The starting design is a 115-residue nanobody that finds no well-defined position on its target, the UPF0250 protein PP_4802. All structures here are computer models, and their effects on binding are predicted rather than measured.

Target: MSEPDVKSHKIEFPCDDYPIKVIGDTVVGFKDMVIEVLSKHAKVDLSTLAERQSKEGKYTTVQLHIVAESENQLHDINSALRATGIVKMVL

Starting binder: EVQLVESGGGLVQAGESLRLSCAASGSISSFLYMGWYRQPPGKQREGVAAIGSSGLIGYAESVKGRFAISKANAKNTVYLQMNSLRPEDTAVYYCKVILGSTEYWGQGTQVTVSS

A model of the two together, with the target as the first chain:
């Protein structure tokens, strides 16, 4: 059985205000690529968008909230973000 | 080892267009990130546009709506279409790719936009 990924706590769906944090290499287009992936899979709340870089500028973090409809959707989002090649971690 | 060769630069008038090419020595479908950067005279290199392996695209704000990045996997080439060029777009343009954890850079091609 594959590792269930999981948040160790049960999430009730739909979750209208699911926080997602995406960390990756500081490259042109990082924020735009993250937002595009999220928007293809979920309704995003752009008013919650925050972006910051690490102290040395090597990594960028994008945070925003989405409407999460199911655990499969969150799994698909994680897979799509990692497939960009510039995402290191999804929280 | 990856080698990248940019071409298509030159001297043009403001308002005109150019298309830059970045030819790669390996299959570009293997690259996780392909991007264009530029270094204006006397300034630091800055990001222009990028395309990911899945085809997702991002742009610097200063070029949105004027520049378009694309790729042709069969030709192992990444393109930058630059429309409505302005003197401020004058720079050496560099191609960058990421394969695994390694960055590779091209030699650069000069773009000069006269008013």
């Amino acid at each position: 059985m594959s590792e269930p990924d999981v948040k160790s706590h049960k999430i009730e769906f739909p979750c209208d205000d699911y926080p997602i944090k995406v960390i990756g290499d500081t490259v042109v287009g990082f924020k735009d690529m993250v937002i595009e992936v999220l928007s293809k899979h979920a309704k995003v709340d752009l008013s919650t968008l925050a972006e910051r870089q690490s102290k040395e500028g090597k990594y960028t973090t994008v945070q925003l909230h989405i409407v999460a409809e199911s655990e499969n959707q969150l799994h698909d989002i994680n897979s799509a973000l990692r497939a960009t090649g510039i995402v290191k971690m999804v929280l | 080892e990856v080698q990248l060769v940019e071409s298509g630069g030159g001297l043009v008038q403001a308002g005109e267009s150019l298309r830059l090419s970045c030819a790669a020595s390996g299959s570009i479908s293997s690259f996780l990130y392909m991007g264009w950067y530029r270094q204006p005279p006397g300034k630091q290199r800055e990001g222009v546009a990028a395309i990911g392996s899945s085809g997702l695209i991002g742009y610097a704000e200063s070029v949105k709506g004027r520049f378009a990045i694309s790729k042709a996997n069969a030709k192992n080439t990444v393109y930058l279409q630059m429309n409505s060029l302005r003197p401020e777009d004058t720079a050496v343009y560099y191609c960058k790719v990421i394969l695994g954890s390694t960055e590779y850079w091209g030699q650069g091609t000069q773009v000069t936009v006269s008013s």

Numbering runs sequentially along each chain, not by an antibody scheme. Each trial makes a substitution in the parent, the best design so far, and is compared with it.

Binder Leu56, in the CDR2 loop, has no reliable contacts. In the model, does L56F tighten or loosen the complex? It loosens it, and the parent stays. The aromatic ring leaves the binder's placement uncertain, so no contact explains the loss.

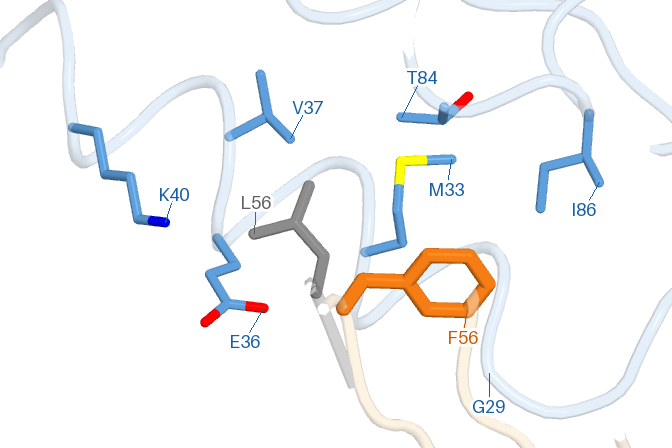
L56F, with the old side chain gray, the new one orange, and target residues including Met33, Glu36 and Val37 blue. Each close-up shows one of several predicted models, with close polar atoms joined by dashes; a bond that most other predictions lack is treated as absent in the text.

Binder Gly58, also in CDR2, has no side chain or assignable partner. Does G58L tend to improve or spoil predicted binding? It tends to spoil it. Leucine adds hydrophobic surface, but no definite interface forms.

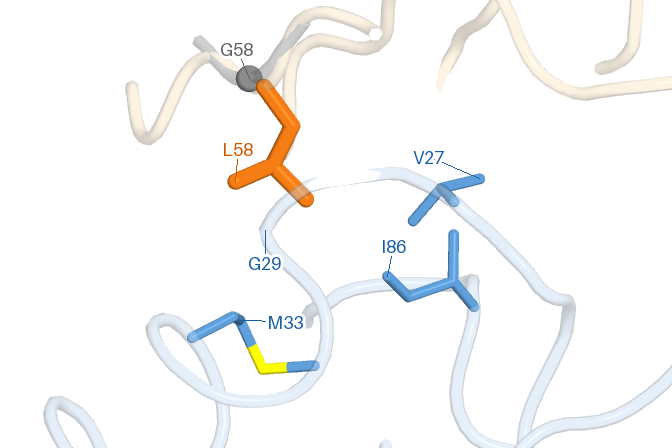
G58L near target Val27, Gly29, Met33 and Ile86, with the old binder overlaid on the new pose.

Can you tell whether L56I, at the binder's still unplaced Leu56, improves or worsens computed binding? It worsens it. Isoleucine branches closer to the backbone, but the docking is too uncertain to show whether that matters.

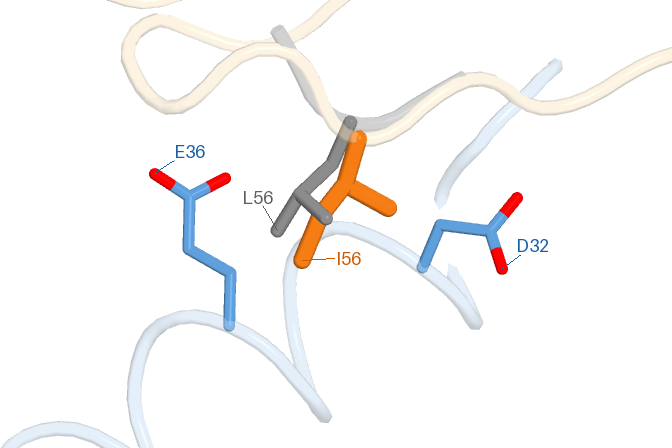
L56I near target Asp32 and Glu36, with the old binder overlaid on the new pose.

Binder Ala50 is a small CDR2 residue without established contacts. Weaker or stronger in the model: the binder with A50F? Weaker. Phenylalanine gains no dependable partner, and its bulk may be hard to accommodate.

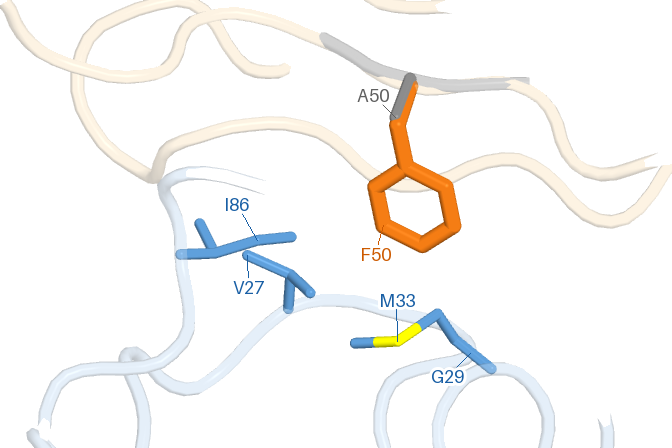
A50F near target Val27, Gly29, Met33 and Ile86, with the old binder overlaid on the new pose.

The partners of binder Tyr59, in CDR2, are likewise unknown. Does Y59N tighten or loosen the modelled complex? Neither, so tyrosine stays. Exchanging the ring for a small amide leaves the docking unresolved.

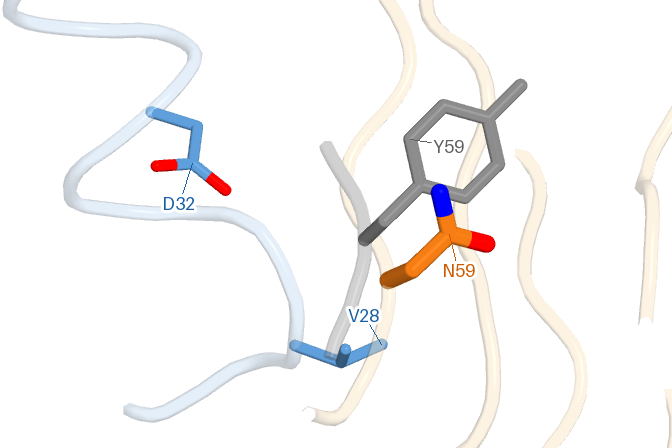
Y59N with target Val28 and Asp32.

Back at binder Ala50, still without a known partner, would A50Y improve or spoil predicted binding? It spoils it. Tyrosine offers a hydroxyl as well as a ring, yet no clear interface emerges.

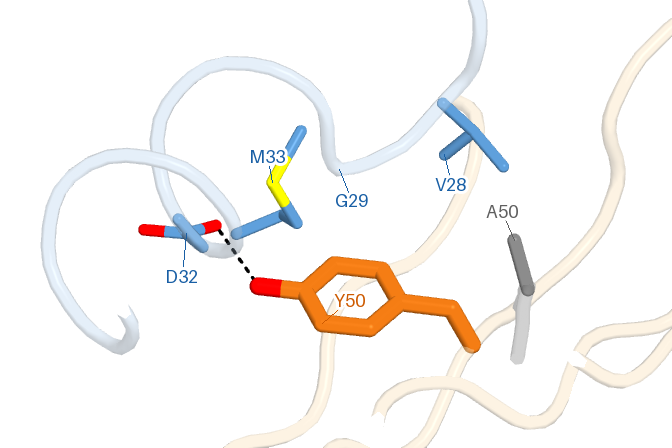
A50Y with target Val28, Gly29, Asp32 and Met33.

Does A50W, replacing that same alanine with tryptophan, improve or worsen computed binding? It worsens it, and placement remains doubtful. All three aromatics lose to alanine, which suggests limited room here in this parent.

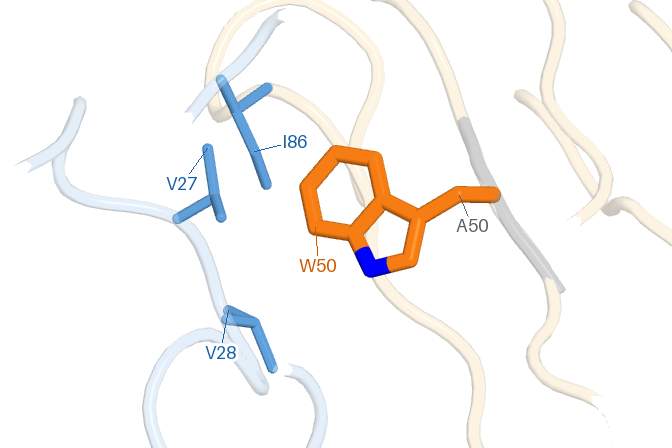
A50W near target Val27, Val28 and Ile86, with the old binder overlaid on the new pose.

Binder Gly52, in CDR2, has no defined contacts either. Is predicted binding weaker or stronger with G52F? Far stronger, and this becomes the parent. The binder now docks clearly, with Phe52 against target Val27, Gly29 and Met33. The ring probably anchors it by covering a hydrophobic patch where a loop meets a helix.

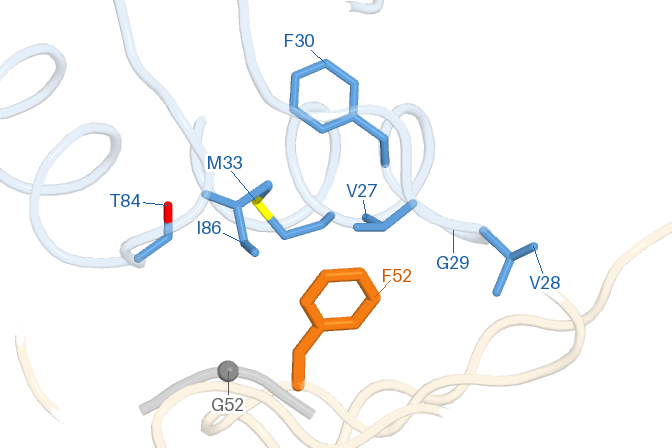
G52F among target residues including Val27, Gly29, Phe30, Met33 and Ile86.

Does F52E, replacing the binder ring that covers target Val27, Gly29 and Met33, tighten or loosen the modelled complex? It loosens it greatly, so Phe52 stays. The defined docking disappears, plausibly because a charged carboxylate is costly to bury against nonpolar groups.

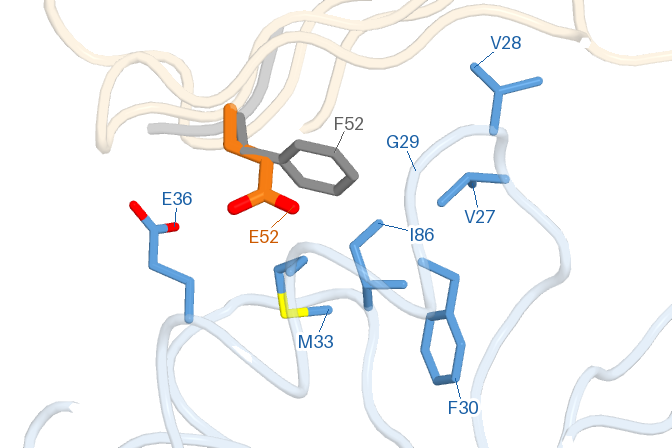
F52E near target Val27, Gly29 and Met33, with the variant overlaid on the parent's pose.

Binder Tyr59 now grazes target Val28. Does Y59K tend to improve or spoil predicted binding? It seems to do neither and is not kept. Lysine also just brushes Val28. Together with the neutral asparagine, this suggests a peripheral position.

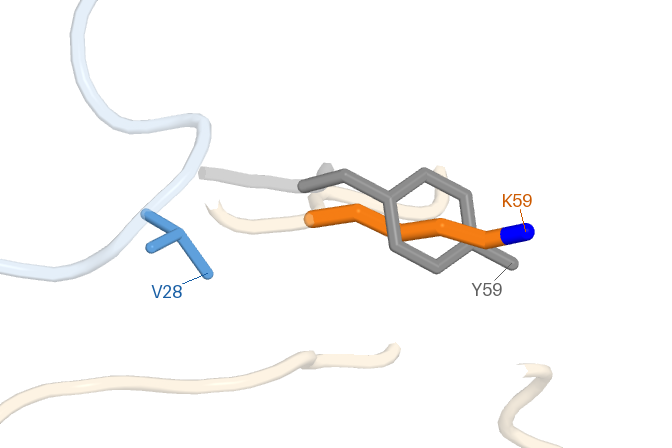
Y59K beside target Val28.

Binder Glu103, in CDR3, lies near target Asp25, another negative charge. Can you tell whether E103S improves or worsens computed binding? It worsens it sharply, and the binder no longer settles in place. Removing a repulsion would ordinarily help, so the contacts do not explain this result.

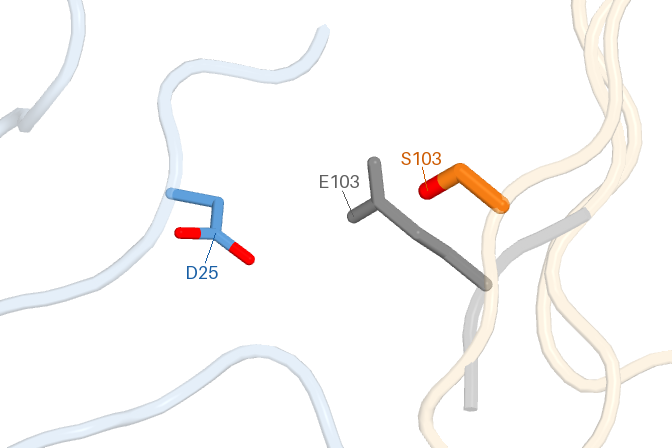
E103S beside target Asp25.

Binder Gly58 now lightly meets target Val28 and Gly29. Weaker or stronger, by prediction: the binder with G58Y? Stronger, and the substitution joins G52F in the parent. Tyr58 rests against target Val28, Gly29 and Asp32, probably covering surface that glycine cannot reach.

The wider interface shifts too. Binder Leu32 gains packing against target Gly85, and binder Tyr33 and Tyr37 form hydrogen bonds to the target's Val28 backbone. Meanwhile, binder Tyr33 loses its packing with target Ile86, binder Leu56 loses its packing with target Asp32, and binder Ser54 loses a hydrogen bond to target Glu36. The benefit may therefore extend beyond the ring's own contacts.

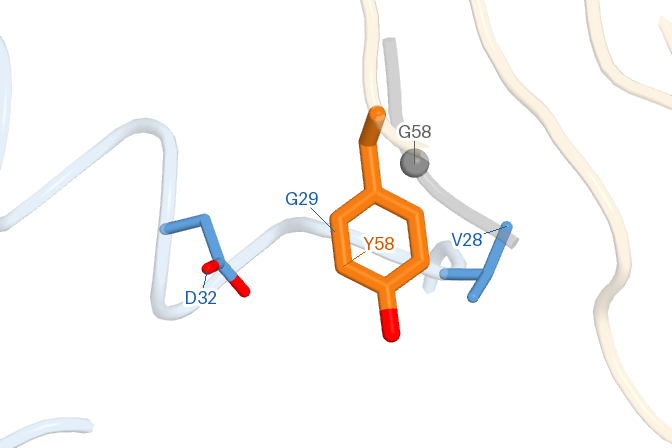
G58Y with target Val28, Gly29 and Asp32.

Binder Ser53, in CDR2, just reaches target Thr84. Does S53Y tighten or loosen the computed complex? Neither, and serine stays. The tyrosine finds no lasting contact, so its extra surface apparently goes unused.

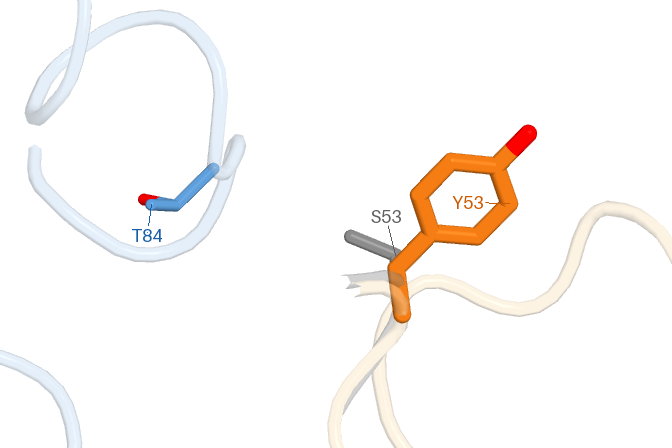
S53Y with target Thr84.

In this parent, binder Glu103 has no consistent target partner. Would E103D improve or spoil predicted binding? Apparently neither, and glutamate stays. Aspartate also lacks a steady contact. Set beside the serine result, this hints that the negative charge matters, although the parents differ.

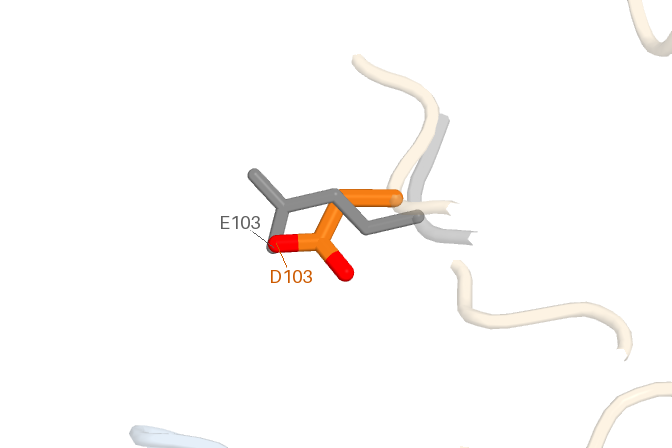
E103D, with no target residue close enough to draw.

Does S53T, at the binder serine that skims target Thr84, improve or worsen modelled binding? It worsens it and is dropped, even though Thr53 hydrogen-bonds to the Thr84 backbone. The contacts leave the loss unexplained, a reminder that a new hydrogen bond need not be a net gain.

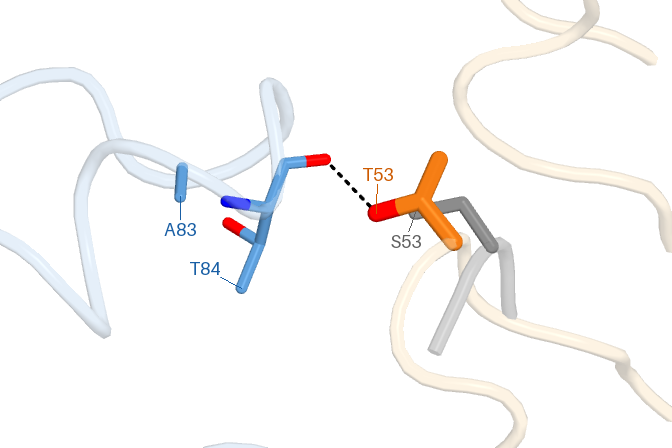
S53T with target Ala83 and Thr84.

Binder Ser54, in CDR2, now makes no persistent contact. Is the binder with S54N predicted to be weaker or stronger? Stronger, and it becomes the parent. Asn54 packs against target Thr84, while binder Leu32 and Tyr33 both gain packing with target Ile86. The longer polar side chain may help seat the binder against this part of the target.

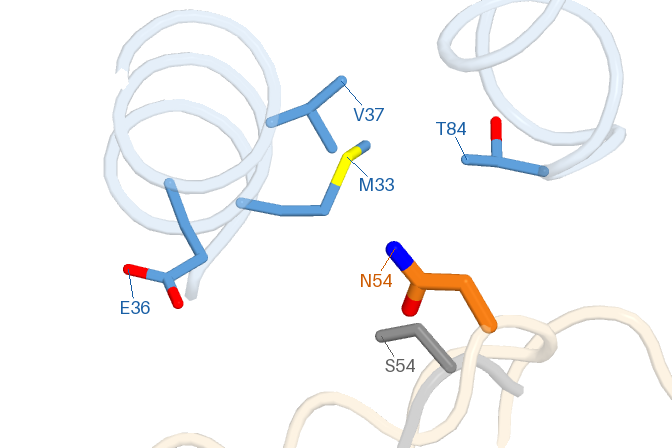
S54N with target Met33, Glu36, Val37 and Thr84.

Binder Leu56 now lies against target Met33 and Glu36. In this parent, does L56F tighten or loosen the modelled complex? It tightens it and is kept. Phe56 retains both partners and adds target Asp32, though binder Ile98 loses its packing with target Asp25. The broad ring probably covers more of the helix. The same substitution hurts the starting design, so its value seems to depend on the surrounding interface.

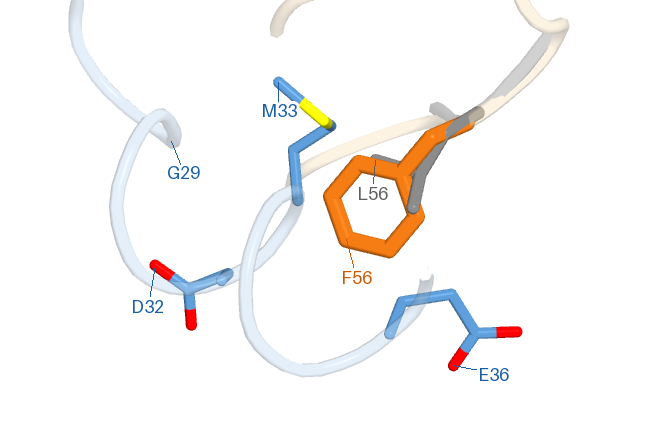
L56F with target Gly29, Asp32, Met33 and Glu36.

The best design overall carries G52F, S54N, L56F and G58Y. It has a confidently modelled interface and is predicted to bind far better than the start.

Final binder: EVQLVESGGGLVQAGESLRLSCAASGSISSFLYMGWYRQPPGKQREGVAAIFSNGFIYYAESVKGRFAISKANAKNTVYLQMNSLRPEDTAVYYCKVILGSTEYWGQGTQVTVSS

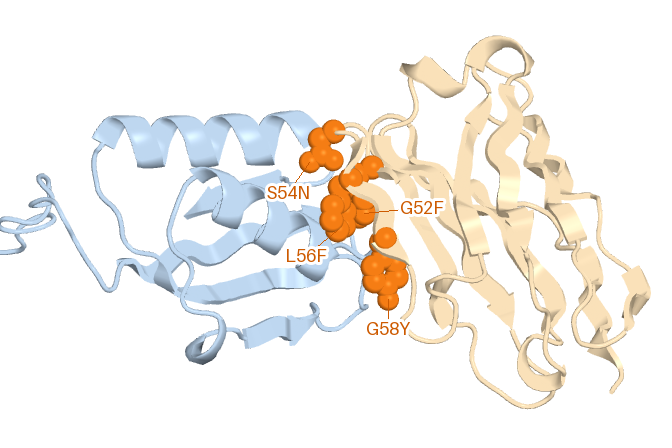
The final complex, with the target pale blue, the binder pale orange, and side chains that differ from the start as orange spheres.

The predictions favor a binder that lays aromatic side chains across the target's Val27 to Gly29 loop and the adjoining helix. Binder Phe52 is the apparent anchor, meeting target Val27, Gly29, Phe30, Met33 and Ile86. Around it, binder Tyr58 covers target Val28, Gly29 and Asp32, and binder Phe56 covers target Asp32, Met33 and Glu36. Beside target Thr84, modest polar residues are favored: binder Asn54 packs there, and Ser53 hydrogen-bonds to its backbone in the final model.

Untested binder positions complete the interface. Leu32 and Tyr33 in CDR1 and Ile98 in CDR3 supply nonpolar surface to target Ile86. Binder Tyr33 and framework Tyr37 hydrogen-bond to the backbone of target Val28, and binder Lys96 to that of target Thr26.

On the binder, the predictions argue against glutamate at 52, threonine at 53 and serine in place of an acid at 103, while position 59 tolerates both replacements tried. Aromatics at 50, isoleucine at 56 and leucine at 58 are also disfavored, though tested only before the binder docks clearly. Above all, the models favor establishing the hydrophobic anchor at 52, then extending the packing around it.